# Designing an antibody Fv against Pseudomonas Rhs2d

Target, Rhs2d (residues written without a prefix): MSKYYTSQFVWKNIDEKRAVRYLCFFDLSSKKYAVQNAEFFYLPINSQRLLEADVNGIELFIDTSPLERCDWFDDLLEAVEDHDLIF

Starting Fv (heavy chain H: and light chain L:, each numbered sequentially): VH: QVQLVQSGAEVKKPGASVKVSCKASGYTFTNLAINWMRQAPGQGLEWMGWILTQNGDKTYADKFQGRVTFTLDTSISTAYMELSRLRSDDTAVYYCARKDKKNKSAGLIYWGQGTLVTVSS VL: DVVMTQSPLSLPVTLGQPASISCRSSQSLLLLTGKELLHWYLQKPGQSPQLLIYLASKRFSGVPDRFSGSGSGTDFTLKISRVEAEDVGVYYCMQDYYFLHTFGQGTKLEIK

Modelled complex:
């Protein structure tokens, strides 16, 4: 059975020209957080890069359940910092 | 169980390119980056960048931007590093390395055996 | 970029004696959740680097308890309580913060 999630973006500066945007979910049933994916943005920004980032996030969501794909945490900050460790 | 096996040593002339492969055995490309490092003779380790194996996102260290390219062939679980316009100071051992899915906090624990690239006229 | 500075760069030690290696980061490596993203590696002659200490102070599996790490924020130390012949090699600290990785210059430990 499909579940309901709320979503939010979390942002982090890398330096004066670069940032990362995390697409995060909150599972309304389990009350847990996950980061699905991170997208990197570099100045100058253009609409093509933004479209690619949104397409990737939507495709990941549709392709495989966030429950199966993501790691889930009680705290959003913990979820974000855990995602950072993939690099 | 995870092993990273790199391609063999290469000898190149200045101006050429080299492509080093890094094959993962134990056969799970996961949503983890493959990091590339190099080490010139008698010198320290130098990070070159990473490529994320799930989607091909990559970051290059500034020093290598414009000369290095990371690619993947997911069908054979292999990452590649290509360095172009080689100079004699690119002579080094090149390493790939990766974190463990179950303990990402431990840093880079799986290292390839290294690939010596010698650039000489 | 985060600059990692090791000292000393050369460390001759008498067998059985203690050794201490310092690593300083140009920026704090402390995550908001409390983890210190600083790791120590040993590269023995002719080998790939191997992890010794992670998160500043945790010994990796199989690492002898004569190795210990400490420090916080920007200042970190690796200690070997009694140097053995198998400890010869180059020690590196590495920062694992901000998607960019930086190694210290390395400390070459030799038996004198």
């Amino acid at each position: 059975m499909s579940k309901y999630y709320t979503s939010q973006f979390v942002w982090k500066n890398i330096d004066e020209k670069r940032a990362v945007r995390y697409l995060c979910f909150f599972d309304l049933s389990s009350k847990k957080y996950a980061v699905q994916n991170a997208e990197f943005f570099y100045l100058p920004i253009n609409s093509q890069r933004l479209l690619e980032a949104d397409v990737n996030g939507i495709e990941l969501f549709i392709d495989t359940s966030p429950l199966e794909r993501c790691d889930w945490f009680d705290d959003l900050l913990e979820a974000v910092e855990d995602h950072d460790l993939i690099f | 169980q995870v092993q990273l096996v790199q391609s063999g040593a290469e000898v190149k002339k200045p101006g050429a390119s080299v492509k080093v492969s890094c094959k993962a055995s134990g056969y799970t490309f996961t949503n983890l980056a493959i990091n590339w490092m190099r080490q010139a003779p008698g010198q320290g380790l130098e990070w070159m960048g990473w490529i994320l194996t799930q989607n091909g996102d990559k970051t290059y260290a500034d020093k290598f931007q414009g000369r290095v390219t990371f690619t993947l062939d997911t069908s054979i679980s292999t990452a590649y590093m290509e360095l172009s316009r080689l100079r004699s100071d690119d002579t080094a051992v090149y390493y790939c390395a990766r974190k463990d899915k179950k303990n990402k906090s431990a840093g880079l624990i799986y290292w390839g055996q290294g690939t010596l690239v010698t650039v000489s006229s | 970029d985060v600059v990692m500075t090791q000292s000393p760069l050369s460390l001759p030690v008498t067998l059985g004696q203690p050794a201490s290696i310092s690593c300083r980061s140009s920026q704090s490596l402390l995550l908001l959740t409390g983890k210190e993203l600083l790791h120590w590696y040993l590269q023995k002659p002719g080998q790939s680097p191997q992890l010794l200490i992670y998160l500043a102070s945790k010994r990796f599996s199989g690492v002898p308890d004569r190795f210990s790490g400490s420090g916080s924020g920007t200042d970190f130390t690796l200690k070997i309580s009694r140097v053995e012949a198998e400890d010869v090699g180059v020690y590196y600290c590495m920062q694992d913060y901000y998607f960019l990785h930086t190694f210290g210059q390395g400390t070459k430990l030799e038996i004198k």

All structures and effects on binding described here were predicted by computation, and none was measured in a laboratory.

## CDR-L1 and the edge of CDR-H2

The first variant, H:D57P + L:L32F + L:T33R, scored level with the starting Fv, which remained the template. Proline replaced an acid lying close to the target's acidic E39 and rested against F40. L:F32 preserved the leucine's contact with L77 and its backbone hydrogen bond to E81. L:R33 touched E78 but gave up the threonine's packing and hydrogen bonds at E81, so gains and losses may have cancelled.

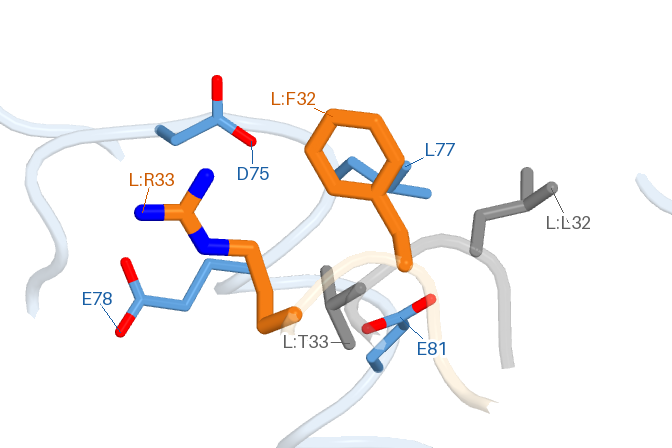
L:T33R and L:L32F near L77, E78 and E81, with old side chains in gray, new ones in orange and target residues in blue. Throughout, dashed lines are the polar contacts of just the one model drawn; the discussion ignores those that don't recur across predictions.

## CDR-L3 and the target's C-terminal region

L:F99Y was predicted to be harmless but no help, and was not kept. The phenylalanine lay among K12, I14, V20, F40, D84 and F87. Tyrosine held all these contacts except K12 and added hydrogen bonds to Y22 and D84, which perhaps only repaid the cost of taking its hydroxyl out of water.

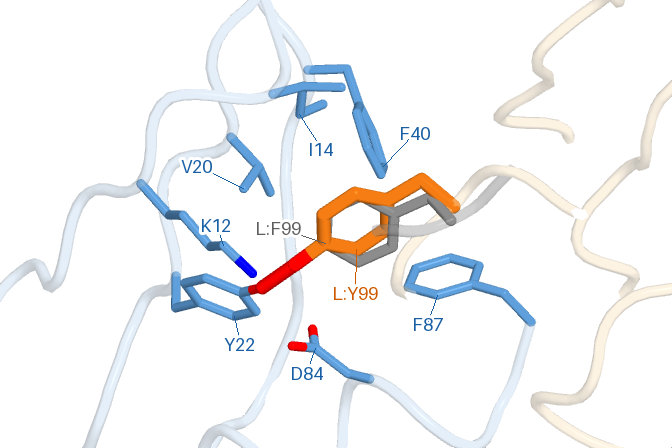
L:F99Y among target residues I14, V20, Y22, F40, D84 and F87.

Pairing that mutation with another, as H:L32M + L:F99Y, again left the modelled interface about as good as before. Tyrosine formed the same hydrogen bonds, while methionine took over the leucine's contact with I86, suggesting that either nonpolar side chain could cover it. The template stayed unchanged.

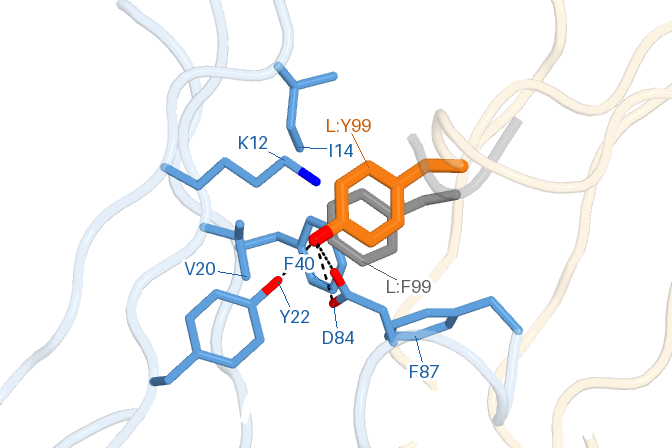
L:F99Y in the paired variant, with target residues including K12, Y22 and D84.

H:A33L + H:K104V + L:F99L was expected to be a far weaker binder and was discarded. In the template, H:A33 touched F87 and shared a backbone hydrogen bond with I86, H:K104 formed a salt bridge with D82, and L:F99 occupied a largely nonpolar patch. The variant could not be placed reliably on the target, so its contacts were unknown. Crowding, a lost charge and a lost ring were all plausible causes.

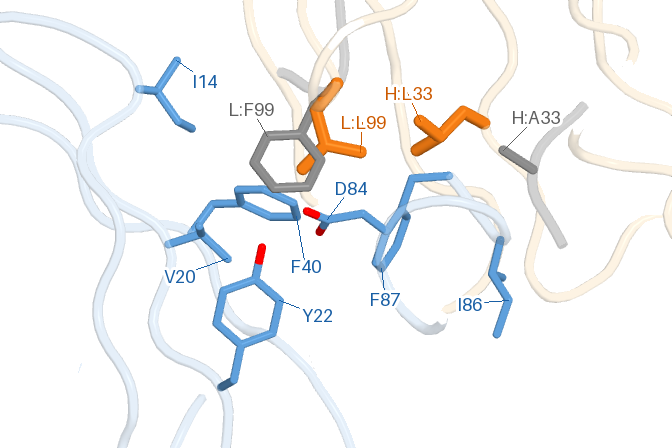
L:F99L and H:A33L, shown with target residues including I14, F40, I86 and F87.

With H:N31L + L:L37F, the modelled interface deteriorated, and the pair was dropped. H:N31 and its replacement only grazed the target, and L:F37 lay against L85 as the leucine had. Nearby, H:K104 lost contact with I86, but these small shifts did not clearly explain the decline.

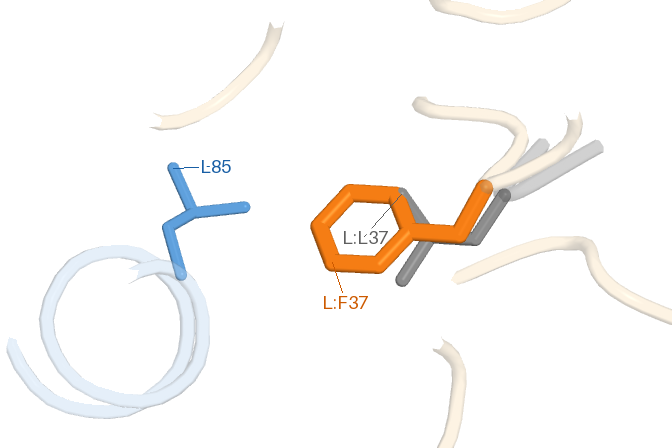
L:L37F beside target residue L85.

## CDR-L1 against the E81 helix

L:L32S + L:T33N scored about the same as the template and was not adopted. Serine retained the L77 contact and the backbone hydrogen bond to E81, and added a side-chain bond to that glutamate. Asparagine lost the threonine's hold on L77 and E81. The serine's extra bond may have compensated, along with new contacts from H:D57 to F40 and from H:K99 to L85.

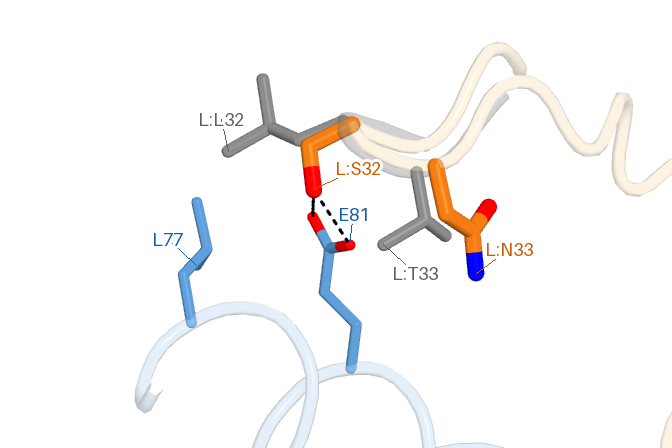
L:L32S + L:T33N near target residues L77 and E81, with the old binder overlaid on the new pose.

Extending the set to L:L31S + L:L32S + L:T33N was also predicted to be harmless, with no gain to keep. The loop shed its packing against L77 and E81, while L:S32 made both hydrogen bonds to E81. Its leucines therefore seemed dispensable against this acidic helix.

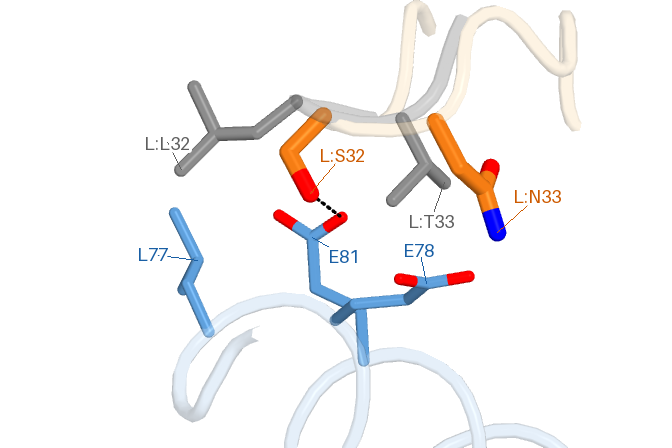
L:T33N and L:L32S near target residues L77, E78 and E81, with the old binder overlaid on the new pose.

## Heavy-chain contacts from L85 to F87

H:A33F + H:S105W scored far below the template and was rejected. H:A33 had sat against I86 and F87, whereas H:S105 had only brushed L85, and the variant yielded no trustworthy binding geometry. Both variants that enlarged H:A33 thus fared badly, suggesting that its close backbone approach left little room, although neither tested that mutation alone.

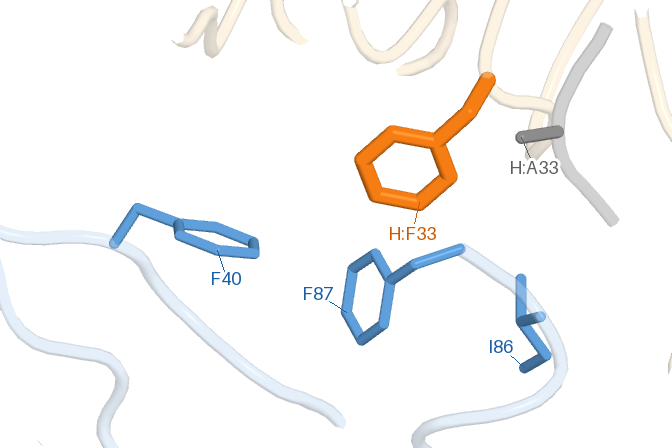
H:A33F, shown with target residues F40, I86 and F87.

## Charge around CDR-L1

L:L32R + L:T33Y + L:L37F was expected to bind about as well as the template, which was retained. Arginine formed salt bridges with D75 and E81, but the backbone bond to E81 disappeared, and L:Y33 made no consistent contact. CDR-H2 gained contacts with F40 and Y42. L:F37 still met L85 and appeared tolerable in this combination.

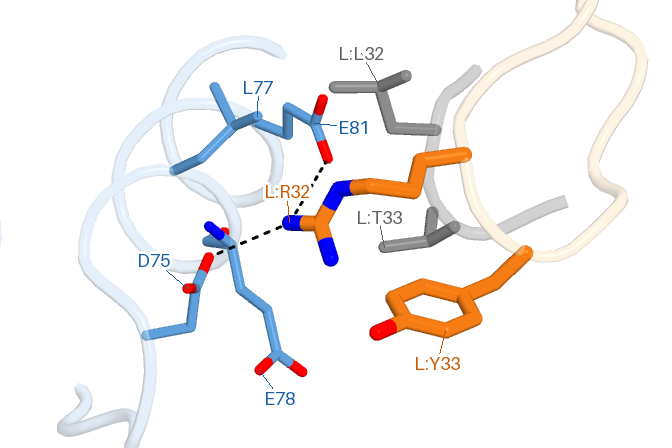
L:L32R and L:T33Y near target residues D75, L77, E78 and E81, with the old binder overlaid on the new pose.

H:T30S + L:L31K was predicted to be helpful and became the new template. Neither H:T30 nor its replacement steadily touched the target, and L:K31 lay against E81 just as the leucine had. A positive charge may have suited the neighbourhood of E81 and D84, but the contacts did not explain the gain or show which mutation supplied it.

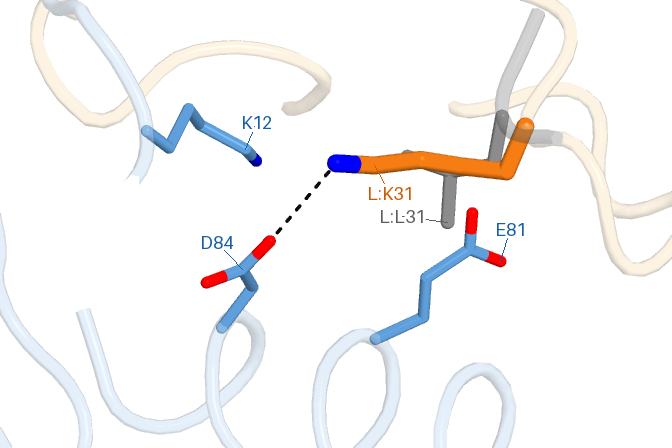
L:L31K near target residues K12, E81 and D84.

## The two CDR3 loops

H:K104Y + L:F99V scored below this new template and was set aside. Tyrosine still covered L85 and I86 but could not replace the lysine's salt bridge with D82. Valine reached I14, F40 and F87 while losing the ring's contacts with V20 and D84. Either the missing charge or the less completely filled patch could have been responsible.

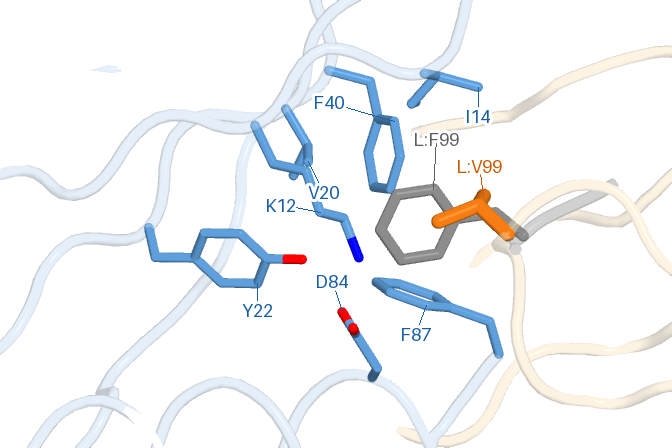
L:F99V among target residues I14, V20, F40, D84 and F87.

## CDR-H2 and the aromatic surface around F40

The single mutation H:T59I improved the modelled interface and was carried forward. Threonine had hydrogen-bonded to Y42, whereas isoleucine nestled against both F40 and Y42. Covering these aromatic residues with a nonpolar side chain was apparently worth more than the polar bond.

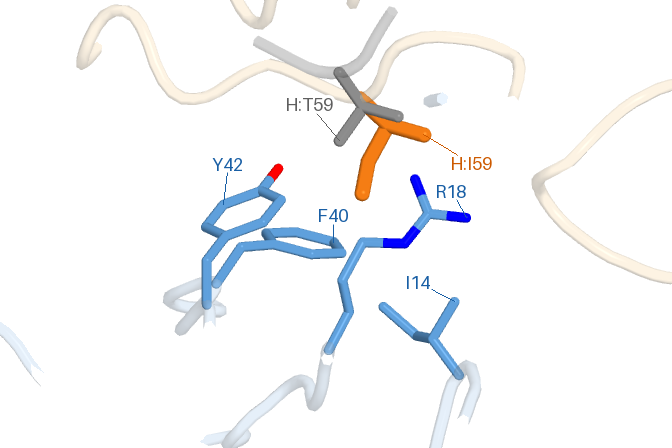
H:T59I near target residues I14, R18, F40 and Y42.

H:W50M + H:L52I + L:H101M was predicted to be harmful and was not kept. H:M50 still touched F40 and F87, though without tryptophan's broad ring, and H:I52 exchanged an I86 contact for F40. L:M101 lost the histidine's hydrogen bond to the F87 backbone. These changes seemingly outweighed a new salt bridge from L:K31 to D84, which also came with an approach to the like-charged K12.

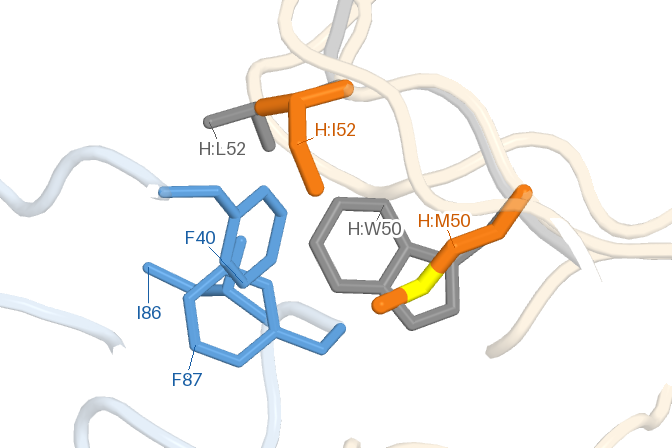
H:W50M and H:L52I beside target residues F40, I86 and F87.

H:W50I + L:T33W + L:F99Y was expected to be a weaker binder, so the template stood. L:W33 spread beyond the threonine's E78 contact to D75 and L77, and L:Y99 bonded to Y22 and D84 but left F40. H:I50 still met F40 and F87, yet I86 lost its contacts with H:L32, H:A33 and H:L52. Since both variants lacking H:W50 declined, its ring may have helped seat the heavy chain, though other mutations accompanied it each time.

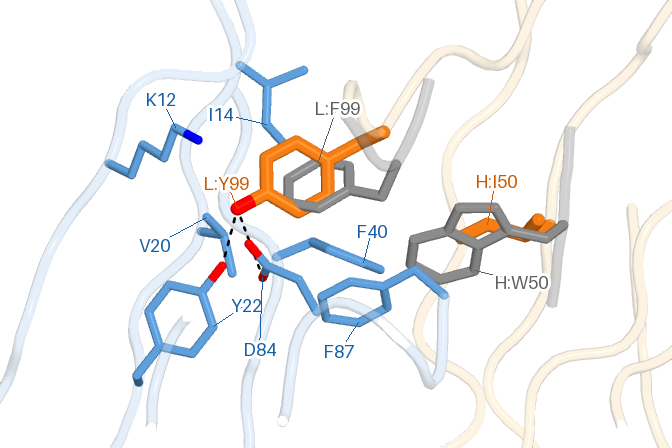
L:F99Y and H:W50I with target residues including Y22, F40, D84 and F87.

H:N35Q + H:L52N + L:L32Q scored above the template and replaced it. H:N35 had hardly reached F87, but the longer glutamine hydrogen-bonded to its backbone. H:N52 kept the F87 contact while releasing I86, and L:Q32 preserved the L77 contact and the backbone bond to E81. Elsewhere, H:N55 bonded to the A38 backbone, L:K31 paired with D84, and H:D57 and H:D62 no longer lay close to the acidic E39 and D15. Better polar matching probably helped, although no single mutation could be credited.

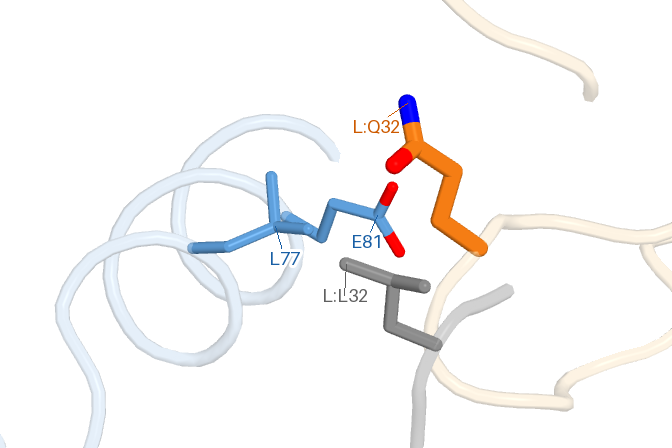
L:L32Q beside target residues L77 and E81.

## What Rhs2d wants from a binder

The best design carried H:T30S + H:N35Q + H:L52N + H:T59I + L:L31K + L:L32Q and was expected to be a far stronger binder than the starting Fv.

Final sequence: VH: QVQLVQSGAEVKKPGASVKVSCKASGYTFSNLAIQWMRQAPGQGLEWMGWINTQNGDKIYADKFQGRVTFTLDTSISTAYMELSRLRSDDTAVYYCARKDKKNKSAGLIYWGQGTLVTVSS VL: DVVMTQSPLSLPVTLGQPASISCRSSQSLLKQTGKELLHWYLQKPGQSPQLLIYLASKRFSGVPDRFSGSGSGTDFTLKISRVEAEDVGVYYCMQDYYFLHTFGQGTKLEIK

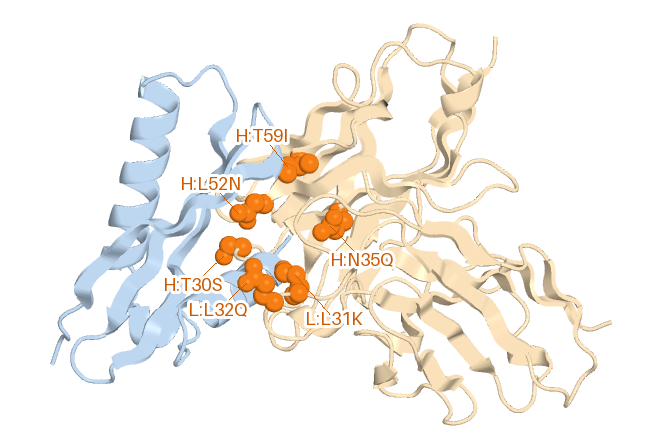
The final complex, with the target pale blue, the binder pale orange and side chains that differ from the start as orange spheres.

The predictions favored broad nonpolar cover of the target's aromatic surface: tryptophan at H:50 against F40 and F87, phenylalanine or tyrosine at L:99 reaching I14 and V20, and isoleucine at H:59 beside F40, the only gain traced to one mutation. Around this core, the preferred design hydrogen-bonded to the backbone of L85 to F87 through H:A33, H:Q35, H:K99 and L:H101.

Along the acidic helix, the models favored designs with lysines at H:104 and L:31, facing D82 and D84. Positions L:32 and L:33 accepted varied side chains, and extra hydrogen bonds or salt bridges did not guarantee a gain. The changes to avoid, all inferred from combined mutations, were adding bulk at H:A33, replacing the rings of H:W50 or L:F99 with smaller aliphatic side chains, and removing the charge of H:K104 or the hydrogen bond of L:H101.